Acid, Grease and a Basic Surface: Building a Nanobody Interface on an IS66 Transposase

This site poses a mixed problem: greasy side chains that want close packing lie beside basic ones that want a negative partner. A binder must satisfy both at once. The target is an IS66 family transposase from Thiolapillus sp., possibly one domain of it; transposases are enzymes that move DNA segments within genomes. The binder is a nanobody, and its residues are numbered sequentially along the chain shown. Every structure and every outcome here is computed; nothing has been measured.

Target sequence: CGHGLCGSHLLRELTFVIDSNNYAWAANMKRLLQETCAIVTKRQSKRLTGNEYKNLQKRYRNILTRGAKQLPPIPPRQHGKRGRVAKSDAHNLWERLKKHETAVLLFARLSYVPFTNN
Starting nanobody: QVQLQESGGGLVQPGGSLRLSCAASGDIPDDIFVGWYRQSPGKQRELVATIETNGNTAHVYSVKGRFTISRENAKNAWYLQMNSLKPEDTGVYYCHALDDDDNDSWGQGTQVTVSS

The two are predicted to dock like this:
Amino acid sequence: CGHGLCGSHLLRELTFVIDSNNYAWAANMKRLLQETCAIVTKRQSKRLTGNEYKNLQKRYRNILTRGAKQLPPIPPRQHGKRGRVAKSDAHNLWERLKKHETAVLLFARLSYVPFTNN
Amino acid sequence: QVQLQESGGGLVQPGGSLRLSCAASGDIPDDIFVGWYRQSPGKQRELVATIETNGNTAHVYSVKGRFTISRENAKNAWYLQMNSLKPEDTGVYYCHALDDDDNDSWGQGTQVTVSS
Repeated sequence: CGHGLCGSHLLRELTFVIDSNNYAWAANMKRLLQETCAIVTKRQSKRLTGNEYKNLQKRYRNILTRGAKQLPPIPPRQHGKRGRVAKSDAHNLWERLKKHETAVLLFARLSYVPFTNN
Repeated sequence: QVQLQESGGGLVQPGGSLRLSCAASGDIPDDIFVGWYRQSPGKQRELVATIETNGNTAHVYSVKGRFTISRENAKNAWYLQMNSLKPEDTGVYYCHALDDDDNDSWGQGTQVTVSS
């Protein structure tokens, strides 16, 4: 979408994950967010209804649940190395999306329309 | 329809703290977003932070780590704790509620002024 939202950076991260590893969950999430942005941009209200938002949340969560099964296992720690094995960019993005659902989806429920005092 | 009343604004020095309160009365829906918006002189009203009925929150980047939105279920009240205040946080702060039927309710606003 053309909002200049936090979502623009997120869409670029999703695109990188898609291009690099062709993960279906990332493609589905990008499509979901782009579809949603197009819908809210065209509306006078600039937002989804309550029921539409609940459906968006369900789709978002389903994509992440299916995505968890698509992530590669974290490699075993190599002998002699300290700490955790680094997670892939796809795994890190998936975790961020799971943790911050409200922040990611907020653009679709709360319009930032200026207050107009008539 | 829910009715909202803000309180807690005032004059504070940079680096100081304020706590805004939003009390709800009337018909309070089971599912609502409650949020705080602010409007600085000559600028458009902007979202600051919001909390869903399930307790999940979001804050805009400029206030993340400094402001915290919270809810007190027993009192039908929401709060915005504002720490490390900066002059650019000056403005009128409004409480807002959005229900599942797309009804908006706004409070009257409370002035926050951050100046040395």

In the starting model, the binder's F33 (CDR1), L47 (framework) and T50 (CDR2) pack on the target's L106, and L47 and T50 also reach its L110. The binder's acids face the target's bases: D31 and D100 pair with K54, D102 with R109, and D104 with R47. L98 in CDR3 packs on R47 and R109, while E52 in CDR2 hydrogen-bonds to Q57 and T102. Each candidate below alters the working design, meaning the best one so far.

The first candidate carries T50R/A58T/D100W/D104E. It ranks far worse, and the working design stands. T50 packs on the target's L106 and L110, A58 on its A103, and D100 and D104 hold salt bridges to K54 and R47. The variant's own placement is too uncertain to read new contacts from. One likely contributor is D100W, which removes a negative charge facing K54.

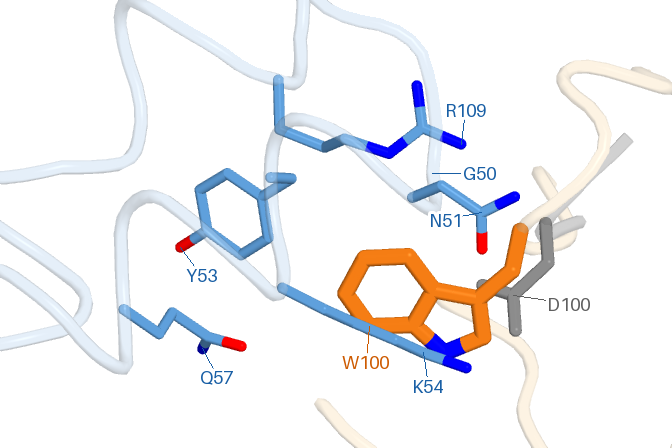
Close-up of D100W laid onto the earlier design's pose, with the old side chain gray, the new one orange and the target's residues, including K54 and R109, blue. Here and below, any dashes link polar atoms that lie close in one sampled model; the text follows the consensus of the predictions, so the two can differ.

The next candidate pairs N56S with L98A. It ranks worse and is set aside. N56 only skirts the target's T102, but L98 packs on R47 and R109. The new pose is again unreliable; a plausible reading is that alanine is too small to fill the place of leucine.

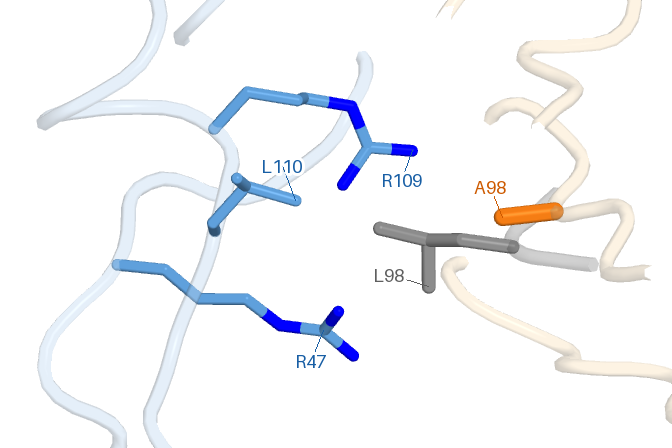
Close-up of L98A beside the target's R47, R109 and L110.

Now four edits arrive together: E52Q/N54S/L98F/N103D. Predicted binding is far weaker, so none is kept. E52 gives up a charged side chain that contacts Q57 and T102, and L98 becomes a larger aromatic next to R47 and R109. N54 and N103 have no steady contact with the target. Without a trustworthy new pose, the contacts do not explain so large a loss.

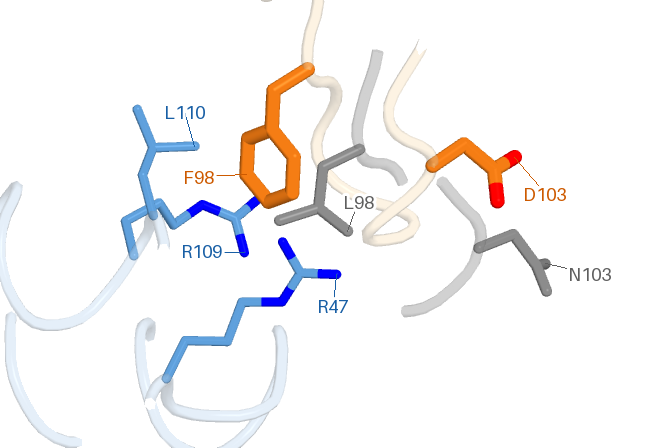
Close-up of L98F and N103D, with the target's R47, R109 and L110.

F33L/E52Q/L98G/D102K follows, and it is predicted to destabilize the complex strongly; the working design is unchanged. F33 packs on the target's Y53, L106 and R109. D102 packs on T49, pairs with R109 and gives a backbone hydrogen bond to R47. The model cannot place the variant confidently, but D102K probably hurts by setting a positive charge against a basic patch.

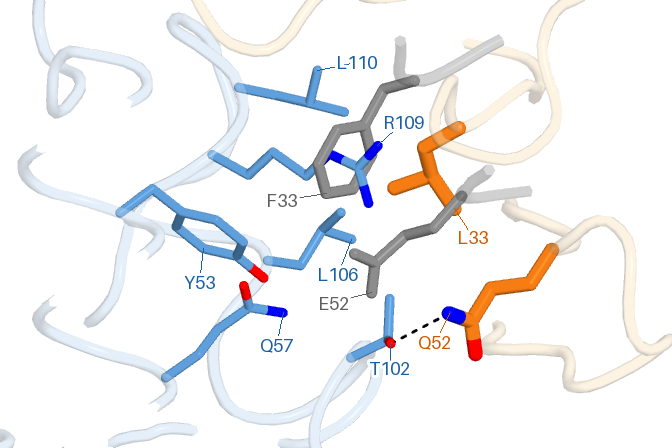
Close-up of F33L and E52Q, with target residues including Y53, Q57, T102 and L106.

A58L/D104Y is a smaller change. It ranks worse and is not carried forward. A58 packs on the target's A103, and D104 makes a salt bridge with R47. The new contacts cannot be read, though tyrosine lacks the negative charge that R47 is paired with, which may be part of the cost.

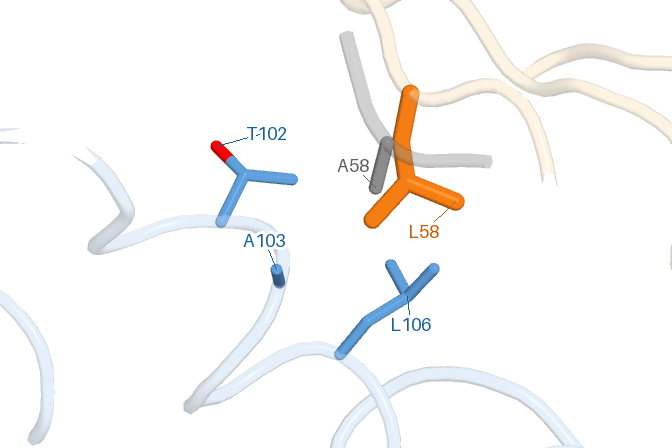
Close-up of A58L near the target's T102, A103 and L106.

With D31S/E52P, two acidic residues go at once. The candidate ranks about the same, so the working design stays. S31 loses the salt bridge with K54 and touches nothing steadily. P52 still packs on T102 but drops the hydrogen bonds to Q57 and T102. Perhaps those polar contacts are worth little overall in this setting.

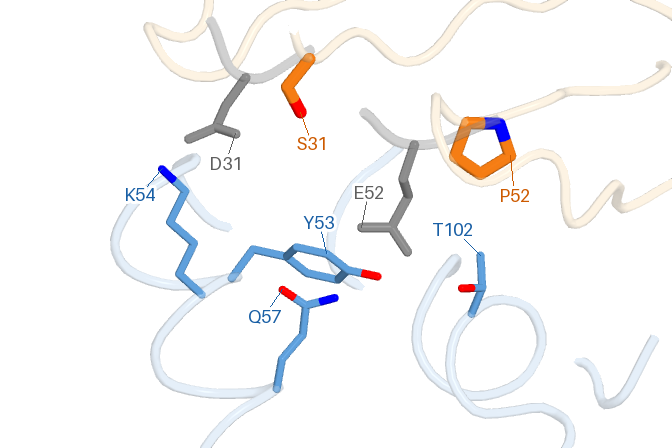
Close-up of E52P and D31S, with the target's Y53, K54, Q57 and T102.

T57S/L98F comes next. It ranks better and becomes the working design. Residue 57 lies only at the edge of T102 before and after. F98 keeps the packing on R47 and R109 and adds L110, and a larger aromatic surface plausibly helps there, though the two edits are not separated. Elsewhere D102 gains a salt bridge with R47, while D100 loses its own with K54, D99 its backbone hydrogen bond to R109, and T50 its packing on L110. E52 now sits close to the target's E101, a like charge.

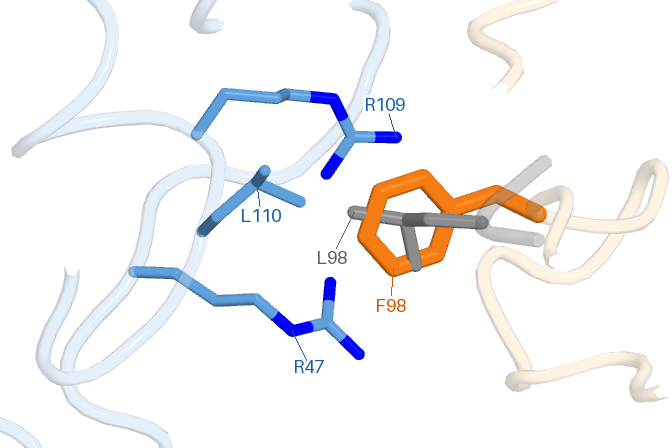
Close-up of L98F with the target's R47, R109 and L110.

On this new base, D31E/F33Y/T50Y/S57N is tried. It ranks far worse and is dropped. D31 bridges to K54, F33 packs on Y53, L106, R109 and L110, and T50 packs on L106. No dependable pose shows what replaces these contacts. Tyrosine at 33 adds a polar hydroxyl to a side chain with greasy neighbors, a possible penalty.

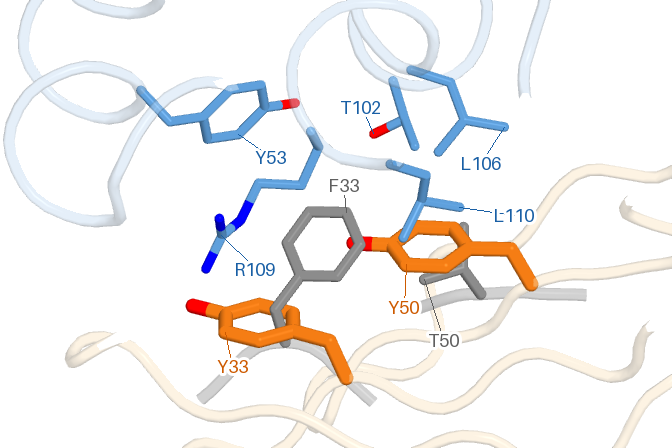
Close-up of F33Y and T50Y, with target residues including Y53, L106, R109 and L110.

The following candidate is D31L/E52D/N56E/F98Y. Predicted binding is much weaker, and the working design holds. D31 loses its charge facing K54, E52D keeps a negative charge in the region of E101, and N56 has only slight contact with T102. F98 packs on R47, R109 and L110. With the variant's placement in doubt, the extra hydroxyl of Y98 near L110 is one suspect among four edits.

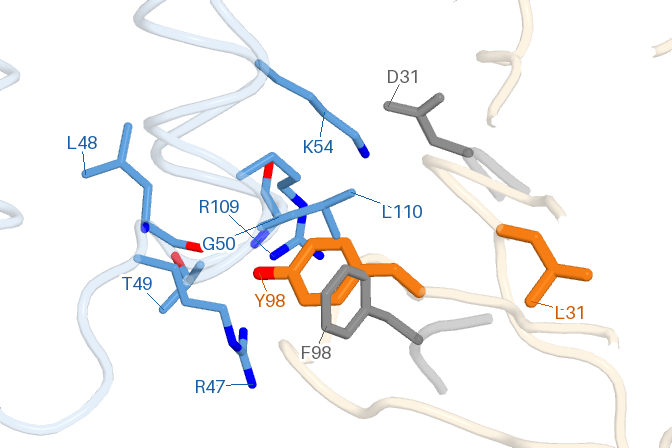
Close-up of F98Y and D31L laid onto the earlier design's pose, with target residues including R47, K54, R109 and L110.

P29S/D31N/E52Q/N103D again changes four positions. It is predicted to stabilize the complex, and all four edits are carried forward. Residues 29 and 103 have no steady contact before or after. N31 gives up K54, and Q52 keeps only a slight touch on T102. The binder shifts: Y37 gains a hydrogen bond to the backbone of S111, L47 pairs backbone to backbone with Y112, and T50 regains L110, while F33 loses Y53 and R109 and L47 loses L110. Removing the negative charge of E52 near E101 may help, but the set is not dissected. E52Q and N103D also appear in a failed set above, so company matters.

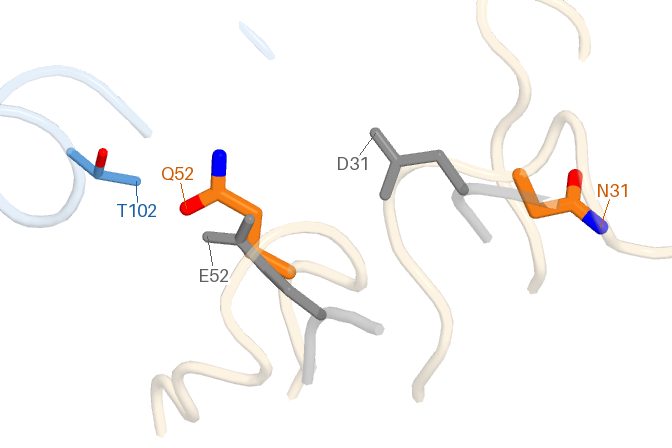
Close-up of E52Q and D31N, the old binder laid onto the new pose, with the target's T102.

Next comes F98W/D104S. It ranks far worse and is rejected. F98 packs on R47, R109 and L110, and D104 holds a salt bridge to R47. The resulting pose is not clear enough to interpret, but serine carries no charge to answer R47, a likely share of the loss.

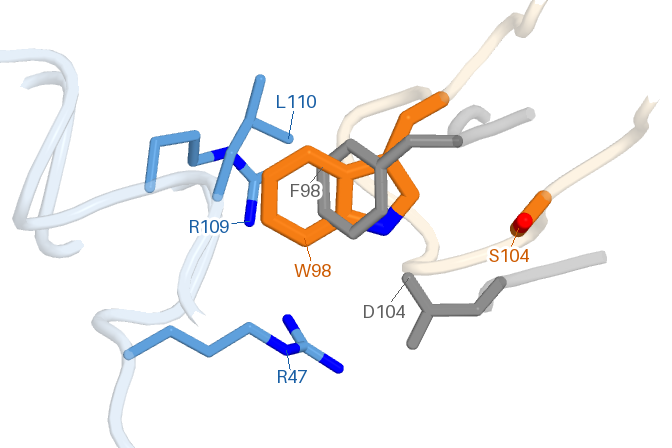
Close-up of F98W and D104S, with the target's R47, R109 and L110.

H96W/D102H keeps to CDR3. The complex is predicted to be strongly destabilized, and nothing is adopted. H96 merely brushes L110. D102 does far more: it packs on T49, bridges to R109, hydrogen-bonds to the backbone of G50, and offers its own backbone to R47. The new contacts are uncertain; losing the aspartate's negative charge probably matters.

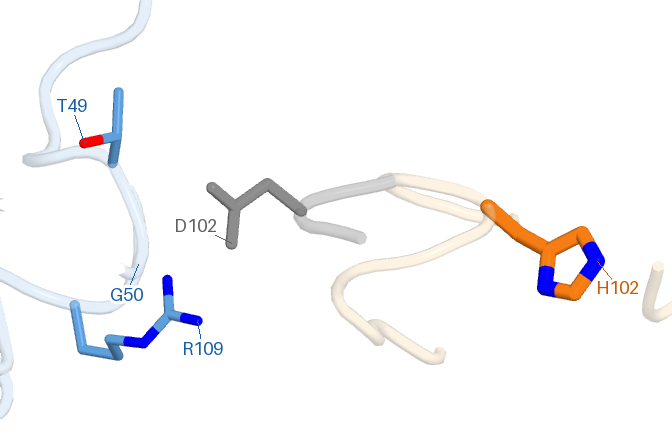
Close-up of D102H laid onto the earlier design's pose, with the target's T49, G50 and R109.

T50I/H59R/F98N/D104V then touches four contact positions. It ranks far worse, leaving the working design as it is. T50 packs on L110, H59 on T102, A103 and L106, F98 on R47, R109 and L110, and D104 pairs with R47. The model gives no firm replacement contacts. Asparagine is small and polar, so it likely makes a poor substitute for the phenylalanine against L110.

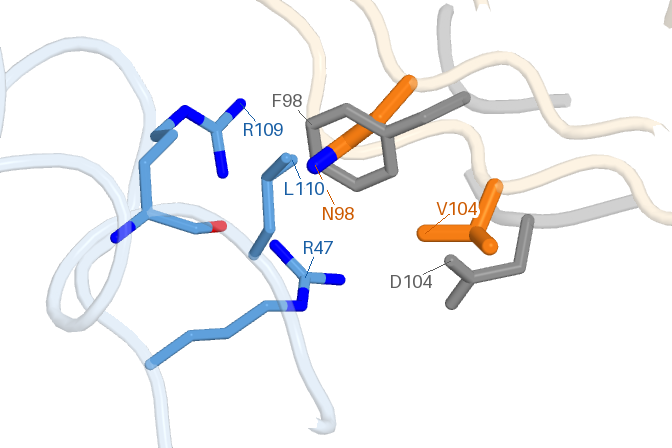
Close-up of F98N and D104V, with the target's R47, R109 and L110.

T53D/S57T is an odd case, since neither residue steadily contacts the target and S57T restores the starting residue. Even so, predicted binding is far weaker and the pair is discarded. The pose is unreliable as well, and the known contacts offer no explanation.

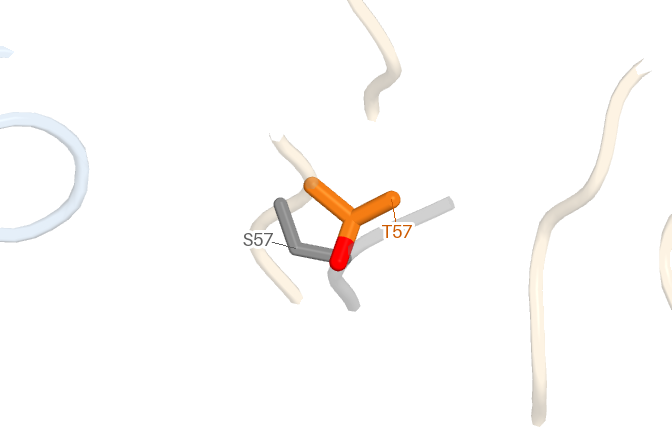
Close-up of S57T, with no target residue close enough to be drawn.

I32E/D102Y moves an acid from one loop to another. It ranks far worse and is not kept. E32 does gain a salt bridge with R109, as does D100, and T50 gains L106. Y102, however, has no steady contact, and as the pose shifts H59 loses T102, A103 and L106. The new acid apparently does not make up for the loss of D102.

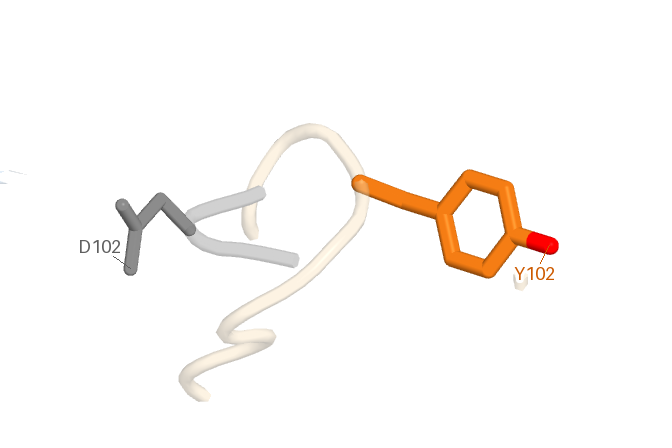
Close-up of D102Y, the old binder laid onto the new pose, with no target residue close enough to be drawn.

In Q52D/D99W, one edit adds an acid and the other removes one. The candidate ranks far worse, so the working design remains. D52 still only grazes T102, and W99 barely meets R109. Y37 gains packing on Y112 and D100 a backbone hydrogen bond to R109, but H59 loses all its packing on T102, A103 and L106, which may outweigh both.

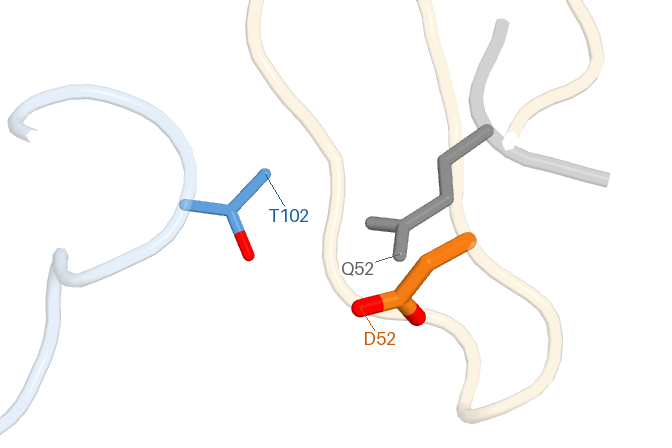
Close-up of Q52D beside the target's T102.

I32S/F33A/F98L/D104N trims four side chains. It is predicted to be much weaker and goes no further. I32 lies at the fringe of R109, F33 packs on L106 and L110, F98 on R47, R109 and L110, and D104 bridges to R47. With no firm pose to inspect, the likeliest single reason is that alanine at 33 leaves little to pack on the two leucines.

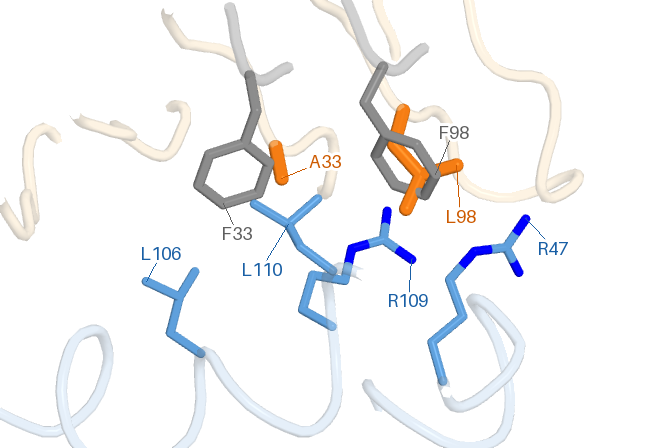
Close-up of F98L and F33A, with the target's R47, L106, R109 and L110.

T50A/H59L tests the CDR2 side of the interface. It ranks worse, and the working design is retained. A50 loses its packing on L110, and L59 keeps A103 and L106 but loses T102. The smaller alanine probably accounts for some of the loss, though the edits are not separated.

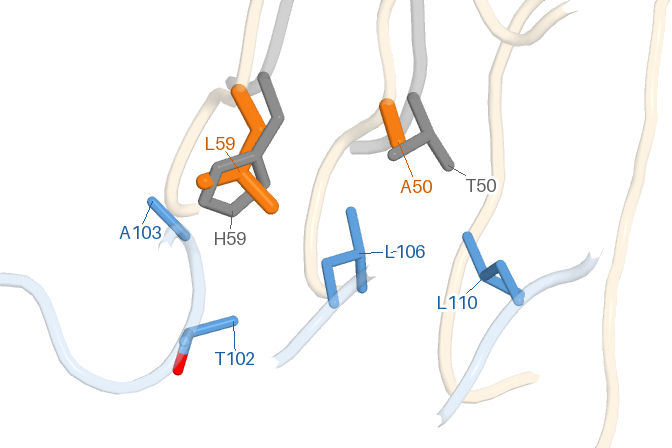
Close-up of H59L and T50A, with the target's T102, A103, L106 and L110.

T50L/H59V/F98L/D104E mostly swaps like for like. It ranks far worse, and the working design is unchanged. E104 keeps the salt bridge with R47, but L50 trades L110 for L106, L98 holds only R109, and V59 touches nothing steadily. F33 gains R109, and Y37 and R45 gain Y112. Against that, L47 loses its backbone pairing with Y112, and Y61 its packing on L106 and V113. The smaller valine at 59 may be part of the cause.

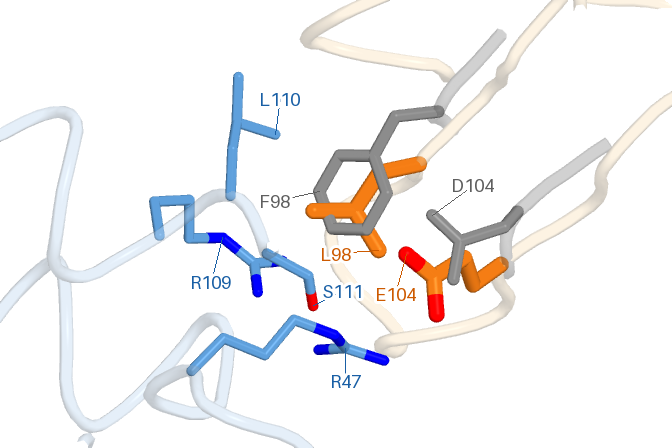
Close-up of F98L and D104E, with the target's R47, R109, L110 and S111.

The best design overall therefore combines P29S/D31N/E52Q/T57S/L98F/N103D. It ranks far better than the start, with an interface modelled at moderate confidence.

Final nanobody: QVQLQESGGGLVQPGGSLRLSCAASGDISDNIFVGWYRQSPGKQRELVATIQTNGNSAHVYSVKGRFTISRENAKNAWYLQMNSLKPEDTGVYYCHAFDDDDDDSWGQGTQVTVSS

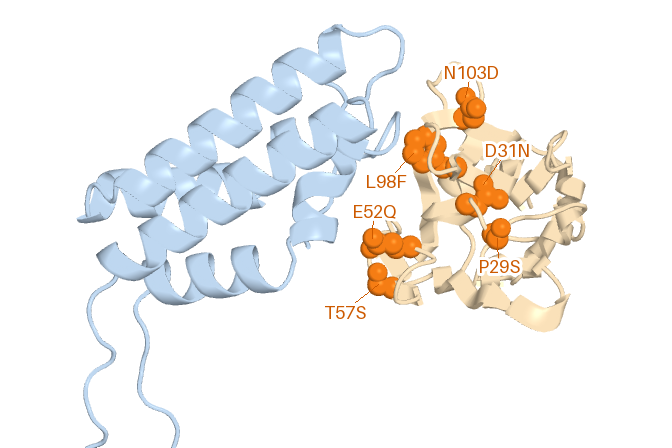
The whole final complex, target pale blue and binder pale orange, with the side chains that differ from the start as orange spheres.

What does this target want from a binder? The predictions favor an acidic CDR3 against its basic residues. D102 serves R109, R47, T49 and G50, and lysine, histidine and tyrosine there all come with large losses. D104 serves R47, and no replacement ranks well, not even glutamate, which keeps the charge. They also favor a large, purely greasy ring at 98, over R47, R109 and L110: phenylalanine is in the best design, while smaller, polar or bulkier choices accompany losses. F33 suits L106 and L110, and its leucine, tyrosine and alanine versions all fall in poor candidates. In CDR2, T50 and H59 are best left alone, because larger and smaller side chains alike fare badly there. The framework helps too, with Y61 packing on L106, V113, P114 and T116, and Y37 and L47 bonding to the backbone of S111 and Y112. Acid is not welcome everywhere: near E101, a neutral glutamine at 52 appears in the best design, and position 31 can evidently do without its charge. The predictions advise against uncharged or basic side chains at 102 and 104, and against a shrunken side chain at 98 or 33. Every candidate changes at least two residues, so these are patterns across sets of edits, not proven effects of single ones.